Designing a minibinder for a CopG-type ribbon-helix-helix protein

The target is a ribbon-helix-helix protein containing a CopG domain, and the sequence used here may cover just one domain of it.

Target sequence: MKILSVRIDDDLDEKLSFLMARLKKKDKSSYIRQLLEKTLTEEMLEVLCKQVGEKDISAWKAAEIAGISLRRMMEELKKRNVSGYDEQAMKEDIEYALD

The binder is a helical miniprotein of 84 residues.

Starting sequence: SELMRRNMEILSELMEELEEKLKRLVEEGDEERAEKAKKVISAIAAVLWRRGQLLAEGPTPEQAKIMTEIQEFLIRKAEEVLAQ

The target's site is mostly helical, mixing nonpolar residues (Trp60, Leu70, Met74, Met90, Ile94, Leu98) with charged ones (Arg71, Glu75, Lys78, Glu87, Lys91, Glu95). The starting binder meets it with helices 2 and 3. Every structure and outcome here is computed rather than measured. Each trial mutates the best design so far and is compared with it.

Trial 1. K39M, R50N and L54R alter helix 2. Binder Lys39 rests on target Trp60 and Leu98, and binder Leu54 on target Glu87. Binder Arg50 forms a salt bridge with that glutamate and touches target Met90. The predicted effect is reduced engagement, so the starting design stays. No reliable binding pose emerges, leaving the new contacts unknown and the three mutations inseparable.

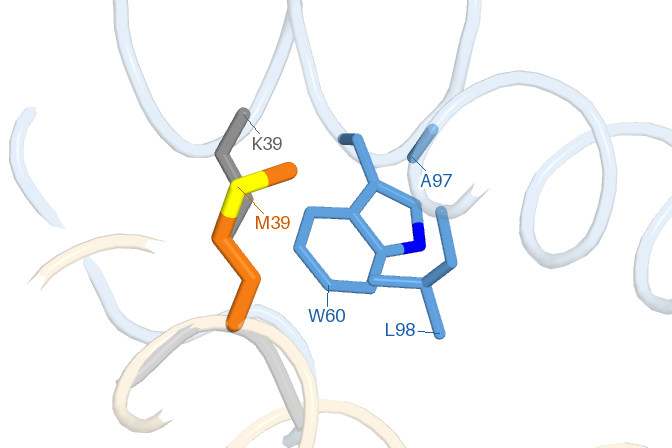
K39M beside target Trp60, Ala97 and Leu98, with the old side chain gray, the new one orange and target residues blue. Dashes in these pictures mark polar contacts in a single prediction; the description keeps to bonds found in a majority of the models.

Trial 2. W49F, R50V and I66Y replace binder Arg50 and two nonpolar residues: Trp49, lying on target Arg71, Met74 and Glu75, and Ile66, lying on target Glu87, Gln88 and Lys91. Once they are introduced, the modelled interaction weakens. The binder's placement is uncertain, but phenylalanine may cover less of the target than tryptophan does.

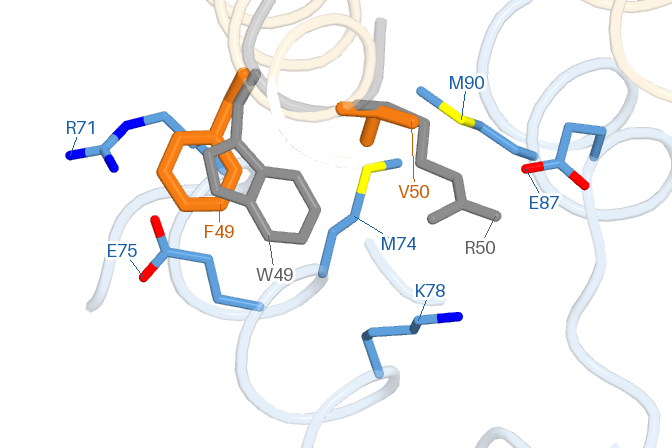
W49F and R50V, overlaid on the earlier pose, with target Arg71, Met74, Glu75, Lys78, Glu87 and Met90.

Trial 3. K39I, I66R and K77R change binder Lys39 and Lys77, both touching target Leu98, and binder Ile66, beside target Lys91. This sequence is predicted to bind more loosely, with no dependable pose. An arginine near target Lys91 might be repelled, although target Glu87 offers an opposite charge.

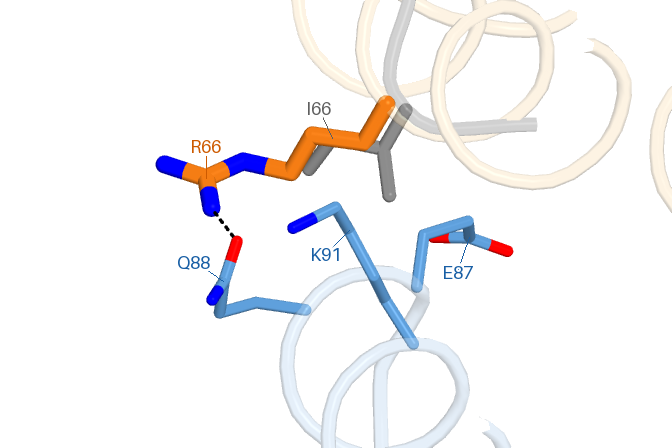
I66R with target Glu87, Gln88 and Lys91.

Trial 4. Q63Y, F73L and L74E lie on helix 3. Binder Gln63 hydrogen-bonds to target Glu87, binder Phe73 covers target Ile94, Glu95 and Leu98, and binder Leu74 meets target Ile94. The variant is predicted to be a far poorer binder, and its contacts are unresolved. Putting a carboxylate against nonpolar surface is one plausible cost, and removing the glutamine's hydrogen bond is another.

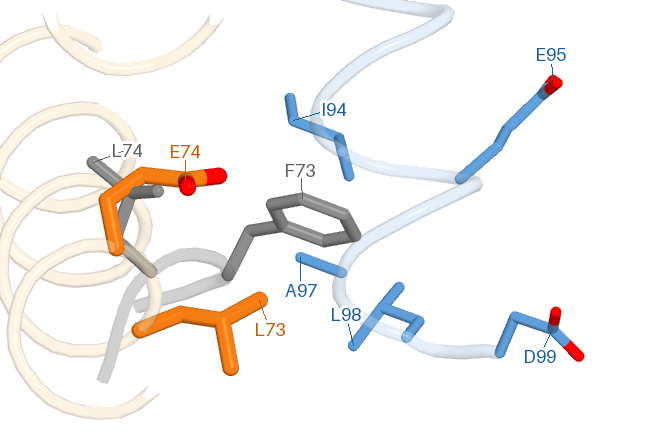
F73L and L74E with target Ile94, Glu95, Ala97, Leu98 and Asp99.

Trial 5. W49A removes the binder's ring from target Arg71, Met74 and Glu75, while M67E replaces a methionine touching target Glu87. After these mutations, the binder is expected to bind more loosely. No clear pose is available, but lost packing and repulsion between glutamates could each contribute.

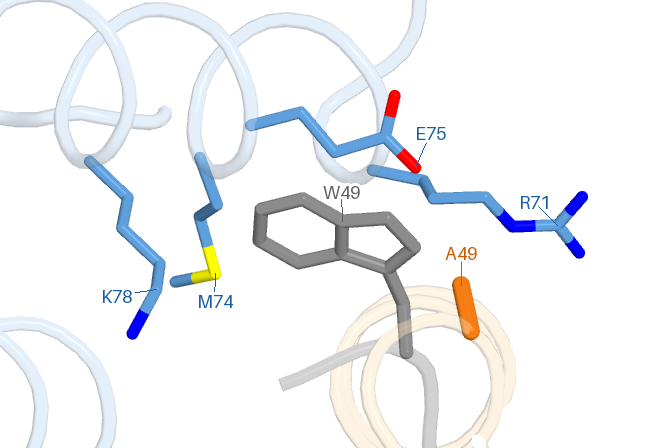
W49A with target Arg71, Met74, Glu75 and Lys78.

Trial 6. I66T and I70L change binder Ile66, against target Glu87, Gln88 and Lys91, and binder Ile70, against target Met90 and Lys91. The computed outcome is essentially no change, and neither is kept. Binder Thr66 still touches target Glu87 and Lys91. The new leucine adds target Ile94, which binder Phe73 and Leu74 cease to touch, so gains and losses may cancel.

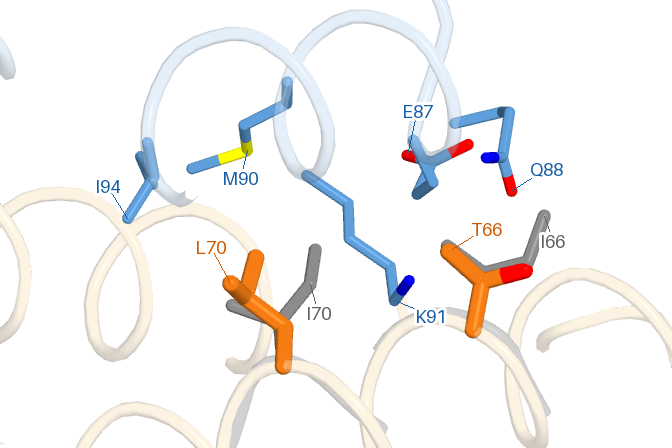
I70L and I66T with target Glu87, Gln88, Met90, Lys91 and Ile94.

Trial 7. A46S adds a hydroxyl to binder Ala46, which nestles among target Leu70, Arg71 and Met74. L54A shortens a side chain on target Glu87, and I70V one on target Met90 and Lys91. Predicted engagement falls, and the pose is undetermined. A polar group in a largely nonpolar spot, or thinner packing elsewhere, may be responsible.

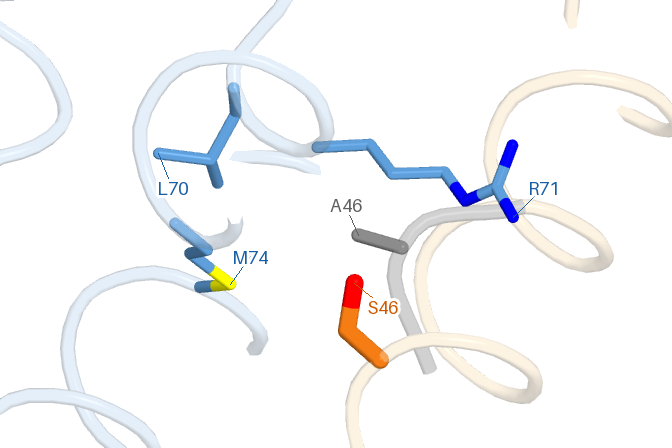
A46S with target Leu70, Arg71 and Met74.

Trial 8. V40E and F73S replace binder Val40 and Phe73, which both touch target Leu98. With them in place, the predicted interaction weakens. There is no trustworthy model of the new contacts, but two polar side chains may make poor partners for a leucine.

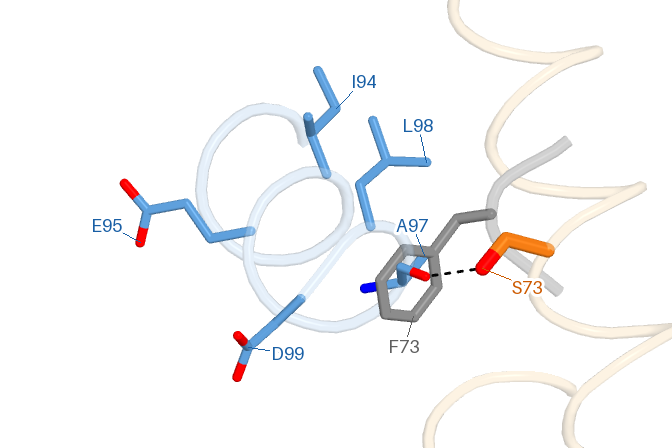
F73S with target Ile94, Glu95, Ala97, Leu98 and Asp99.

Trial 9. A46W, R50W and E69Q replace the binder's alanine beside target Met74 and its salt-bridge partners for target Glu87 and Lys91. The sequence containing them binds more loosely in the prediction, without a settled pose. Tryptophan may be too large for position 46, though two salt bridges are also removed.

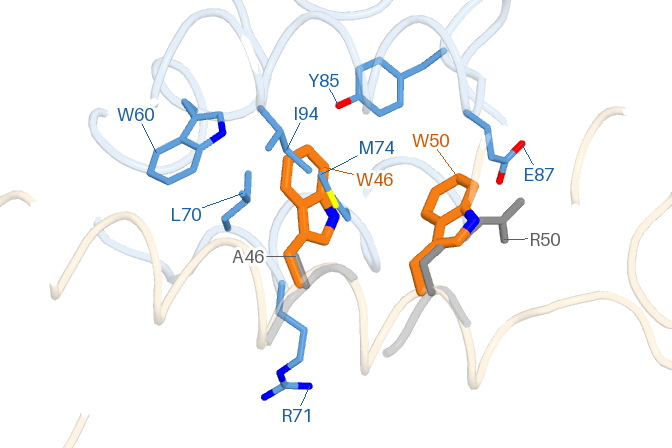
A46W and R50W, overlaid on the earlier pose, with target Trp60, Leu70, Arg71, Met74, Tyr85, Glu87 and Ile94.

Trial 10. S42I changes binder Ser42, which only grazes target Trp60 and Leu70. It comes with A46Y, facing target Leu70, Arg71 and Met74, and K77R, facing target Leu98. The variant is modelled as a poorer binder and cannot be placed reliably. Crowding at position 46 is again plausible, but is not isolated.

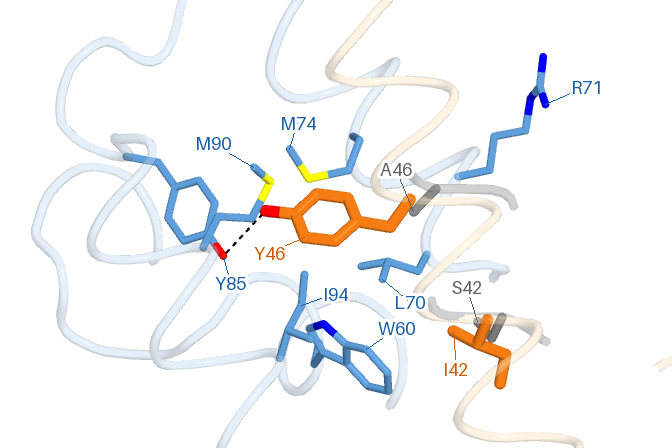
A46Y and S42I with target Trp60, Leu70, Arg71, Met74, Tyr85, Met90 and Ile94.

Trial 11. A45L, R50E and M67R change binder Ala45, which brushes target Arg71, and binder Arg50 and Met67, both contacting target Glu87. Afterward, looser binding is expected, so the starting design still stands. The pose is unclear, but reversing the charge at position 50 could turn attraction to target Glu87 into repulsion.

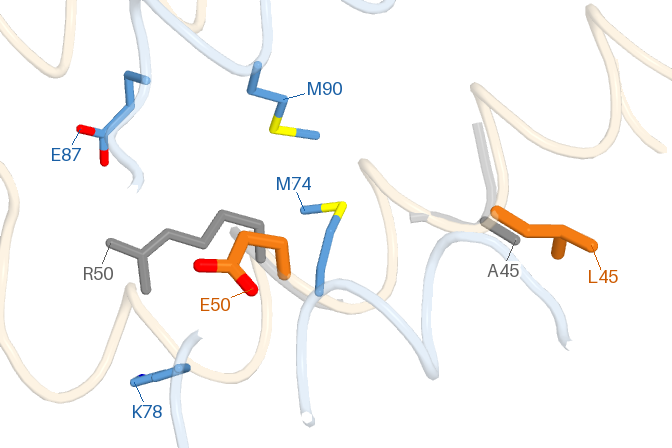
R50E and A45L with target Met74, Lys78, Glu87 and Met90.

Trial 12. S42A and A45D alter two glancing contacts, binder Ser42 with target Trp60 and Leu70, and binder Ala45 with target Arg71. I66W enlarges the side chain on target Glu87, Gln88 and Lys91. The predicted outcome is a large improvement, and all three are carried forward. Binder Ala42 now sits against target Trp60 and Leu70, and binder Asp45 forms a salt bridge with target Arg71. Binder Trp66 spreads over target Glu87, Met90 and Lys91, hydrogen-bonding to the Glu87 backbone. Nearby, binder Ile70 trades target Met90 for Ile94, which binder Leu74 releases. A better nonpolar match, a charge pair and a broader ring may all help, but their shares are unknown.

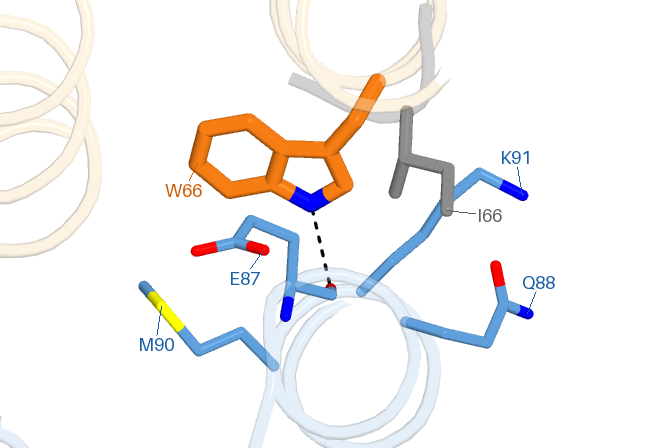
I66W with target Glu87, Gln88, Met90 and Lys91.

Trial 13. E9G changes binder Glu9 on helix 1, which has no consistent target contact, and F73A removes the ring covering target Ile94, Glu95, Leu98 and Asp99. Computed engagement improves, and both are kept. Binder Ala73 touches only target Leu98, and the pose shifts. Binder Lys39 reaches target Tyr96 and Ala97, and binder Ala46 reaches target Ile94. Binder Lys39 and Val40 leave target Leu98, and binder Ala43 leaves target Trp60. Removing the ring may let the helices settle differently. However, leucine and serine here accompany losses in other combinations, and E9G may contribute, so smaller is not automatically better.

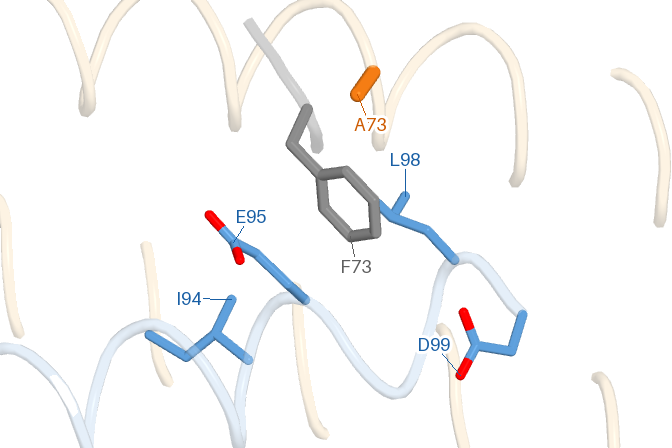
F73A with target Ile94, Glu95, Leu98 and Asp99.

Trial 14. E62H and Q63M replace binder Glu62, which makes no lasting contact, and binder Gln63, hydrogen-bonded to target Glu87. Once they are introduced, the modelled interaction weakens greatly, leaving no reliable pose. Methionine cannot replace that hydrogen bond, a possible explanation that fits the large loss in trial 4, although E62H may also matter.

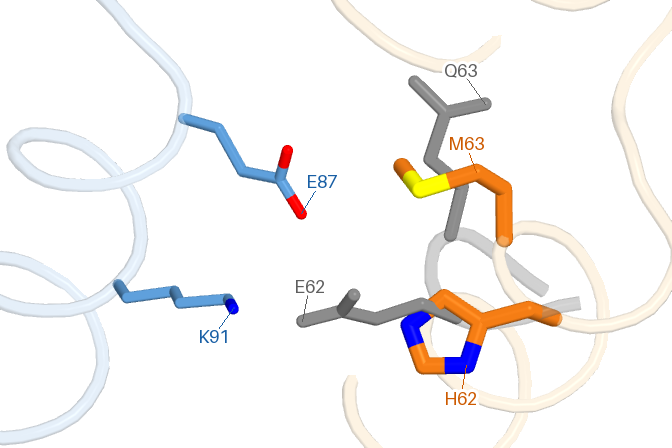
Q63M and E62H with target Glu87 and Lys91.

Trial 15. R6E, D45A and W66I change binder Arg6, which lacks a regular target contact, and restore two starting residues. Binder Asp45 pairs with target Arg71, while binder Trp66, in the shifted pose, lies on target Lys91 and Ile94 and hydrogen-bonds to target Glu95. This sequence is predicted to bind far more loosely. Its contacts are unresolved, but together with trial 12 it suggests that binder Asp45, Trp66 or both are important.

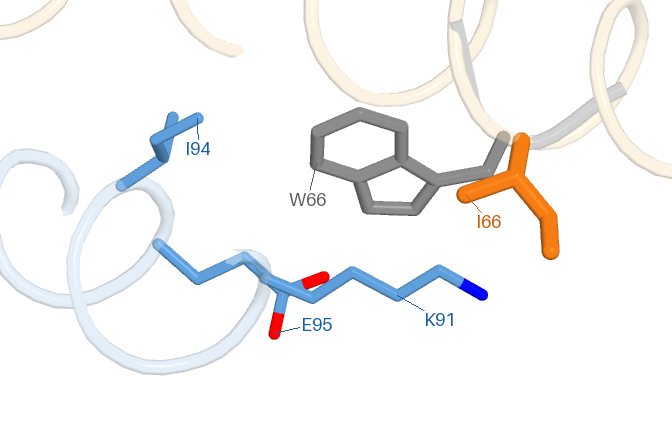
W66I, overlaid on the earlier pose, with target Lys91, Ile94 and Glu95.

Trial 16. K39H, A42F and W49Y alter helix 2. Binder Lys39 touches target Trp60, Tyr96 and Ala97, and binder Ala42 touches target Trp60. Binder Trp49 spans target Arg71, Met74, Glu75, Lys78 and Met90, hydrogen-bonding to Glu75. The variant is modelled as a much poorer binder with no dependable placement. Phenylalanine may crowd target Trp60, and tyrosine may not match the tryptophan's reach.

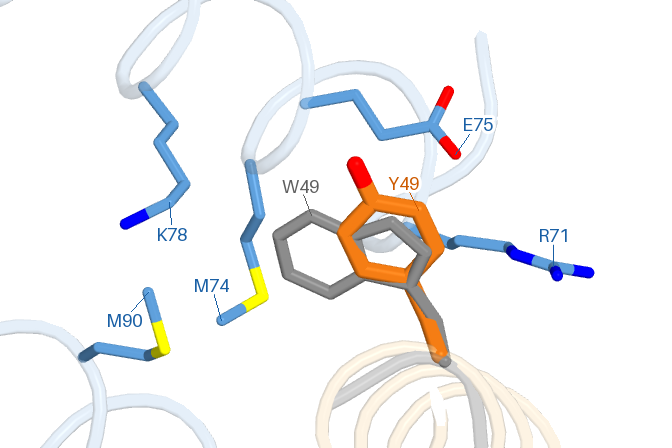
W49Y, overlaid on the earlier pose, with target Arg71, Met74, Glu75, Lys78 and Met90.

Trial 17. V47A trims binder Val47, which touches target Ile94. R50L replaces binder Arg50, which pairs with target Glu87 and touches target Met90 but lies near the positive target Lys78. After both, the binder is expected to bind about as before, and neither is kept. Both new side chains touch target Ile94, which binder Trp66 releases, and binder Ala46 gains target Leu70. New packing and relief from repulsion may offset the salt bridge, which appears dispensable here.

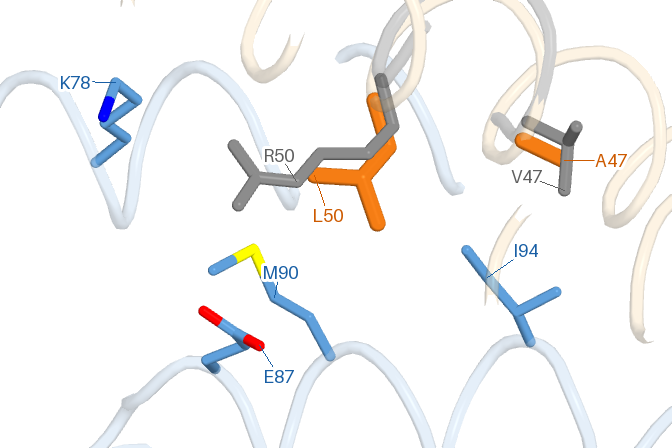
R50L and V47A with target Lys78, Glu87, Met90 and Ile94.

Trial 18. A46P, W66E and I70K replace binder Ala46, Trp66 and Ile70, which all touch target Ile94. The predicted outcome is a large loss, with no credible pose. Proline may distort helix 2, and two charged side chains probably suit this nonpolar patch poorly.

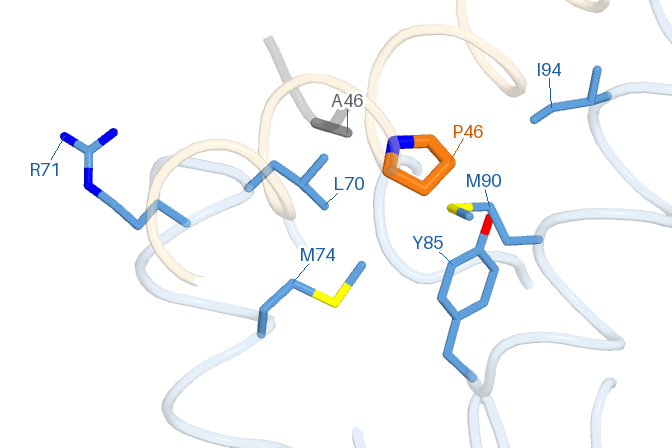
A46P with target Leu70, Arg71, Met74, Tyr85, Met90 and Ile94.

The best design overall comes from trial 13 and carries E9G, S42A, A45D, I66W and F73A. It is predicted to bind far better than the starting design, and its interface is modelled with confidence.

Final sequence: SELMRRNMGILSELMEELEEKLKRLVEEGDEERAEKAKKVIAAIDAVLWRRGQLLAEGPTPEQAKWMTEIQEALIRKAEEVLAQ

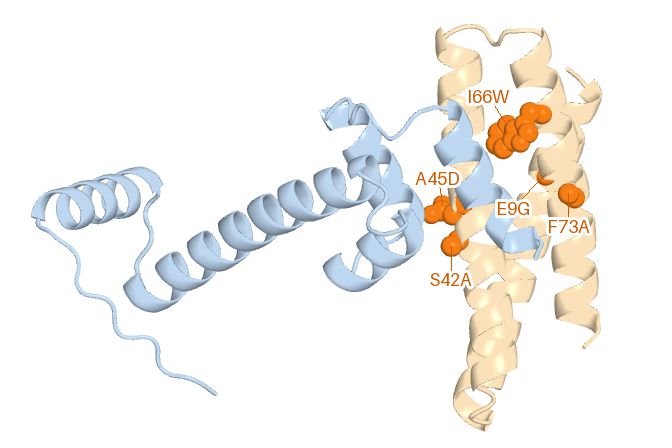
The final complex, with the target pale blue, the binder pale orange and side chains that differ from the start as orange spheres.

On helix 2, the predictions favor small residues where the binder approaches closely: Ala42 against target Trp60, and Ala46 against target Met74 and Ile94. They also favor an acid at position 45 to pair with target Arg71, and a tryptophan at 49 to cover target Met74 and its neighbours. Binder Lys39 lies along target Trp60, Tyr96 and Ala97, while position 50 accepts leucine for arginine, at least alongside V47A.

On helix 3, they favor a hydrogen-bonding glutamine at 63 for target Glu87, tryptophan at 66 and an aliphatic residue at 70 around target Ile94. Binder Ala73, Leu74 and Lys77 gather around target Leu98, with the lysine also hydrogen-bonding to the backbone of target Asp99.

The predictions disfavor designs with bulk at binder positions 42 or 46, serine or proline at 46, replacements for Trp49 or Gln63, or charges at 66, 70 or 74. Because every trial combines mutations, these preferences are inferred from patterns, and none is established for a single residue alone.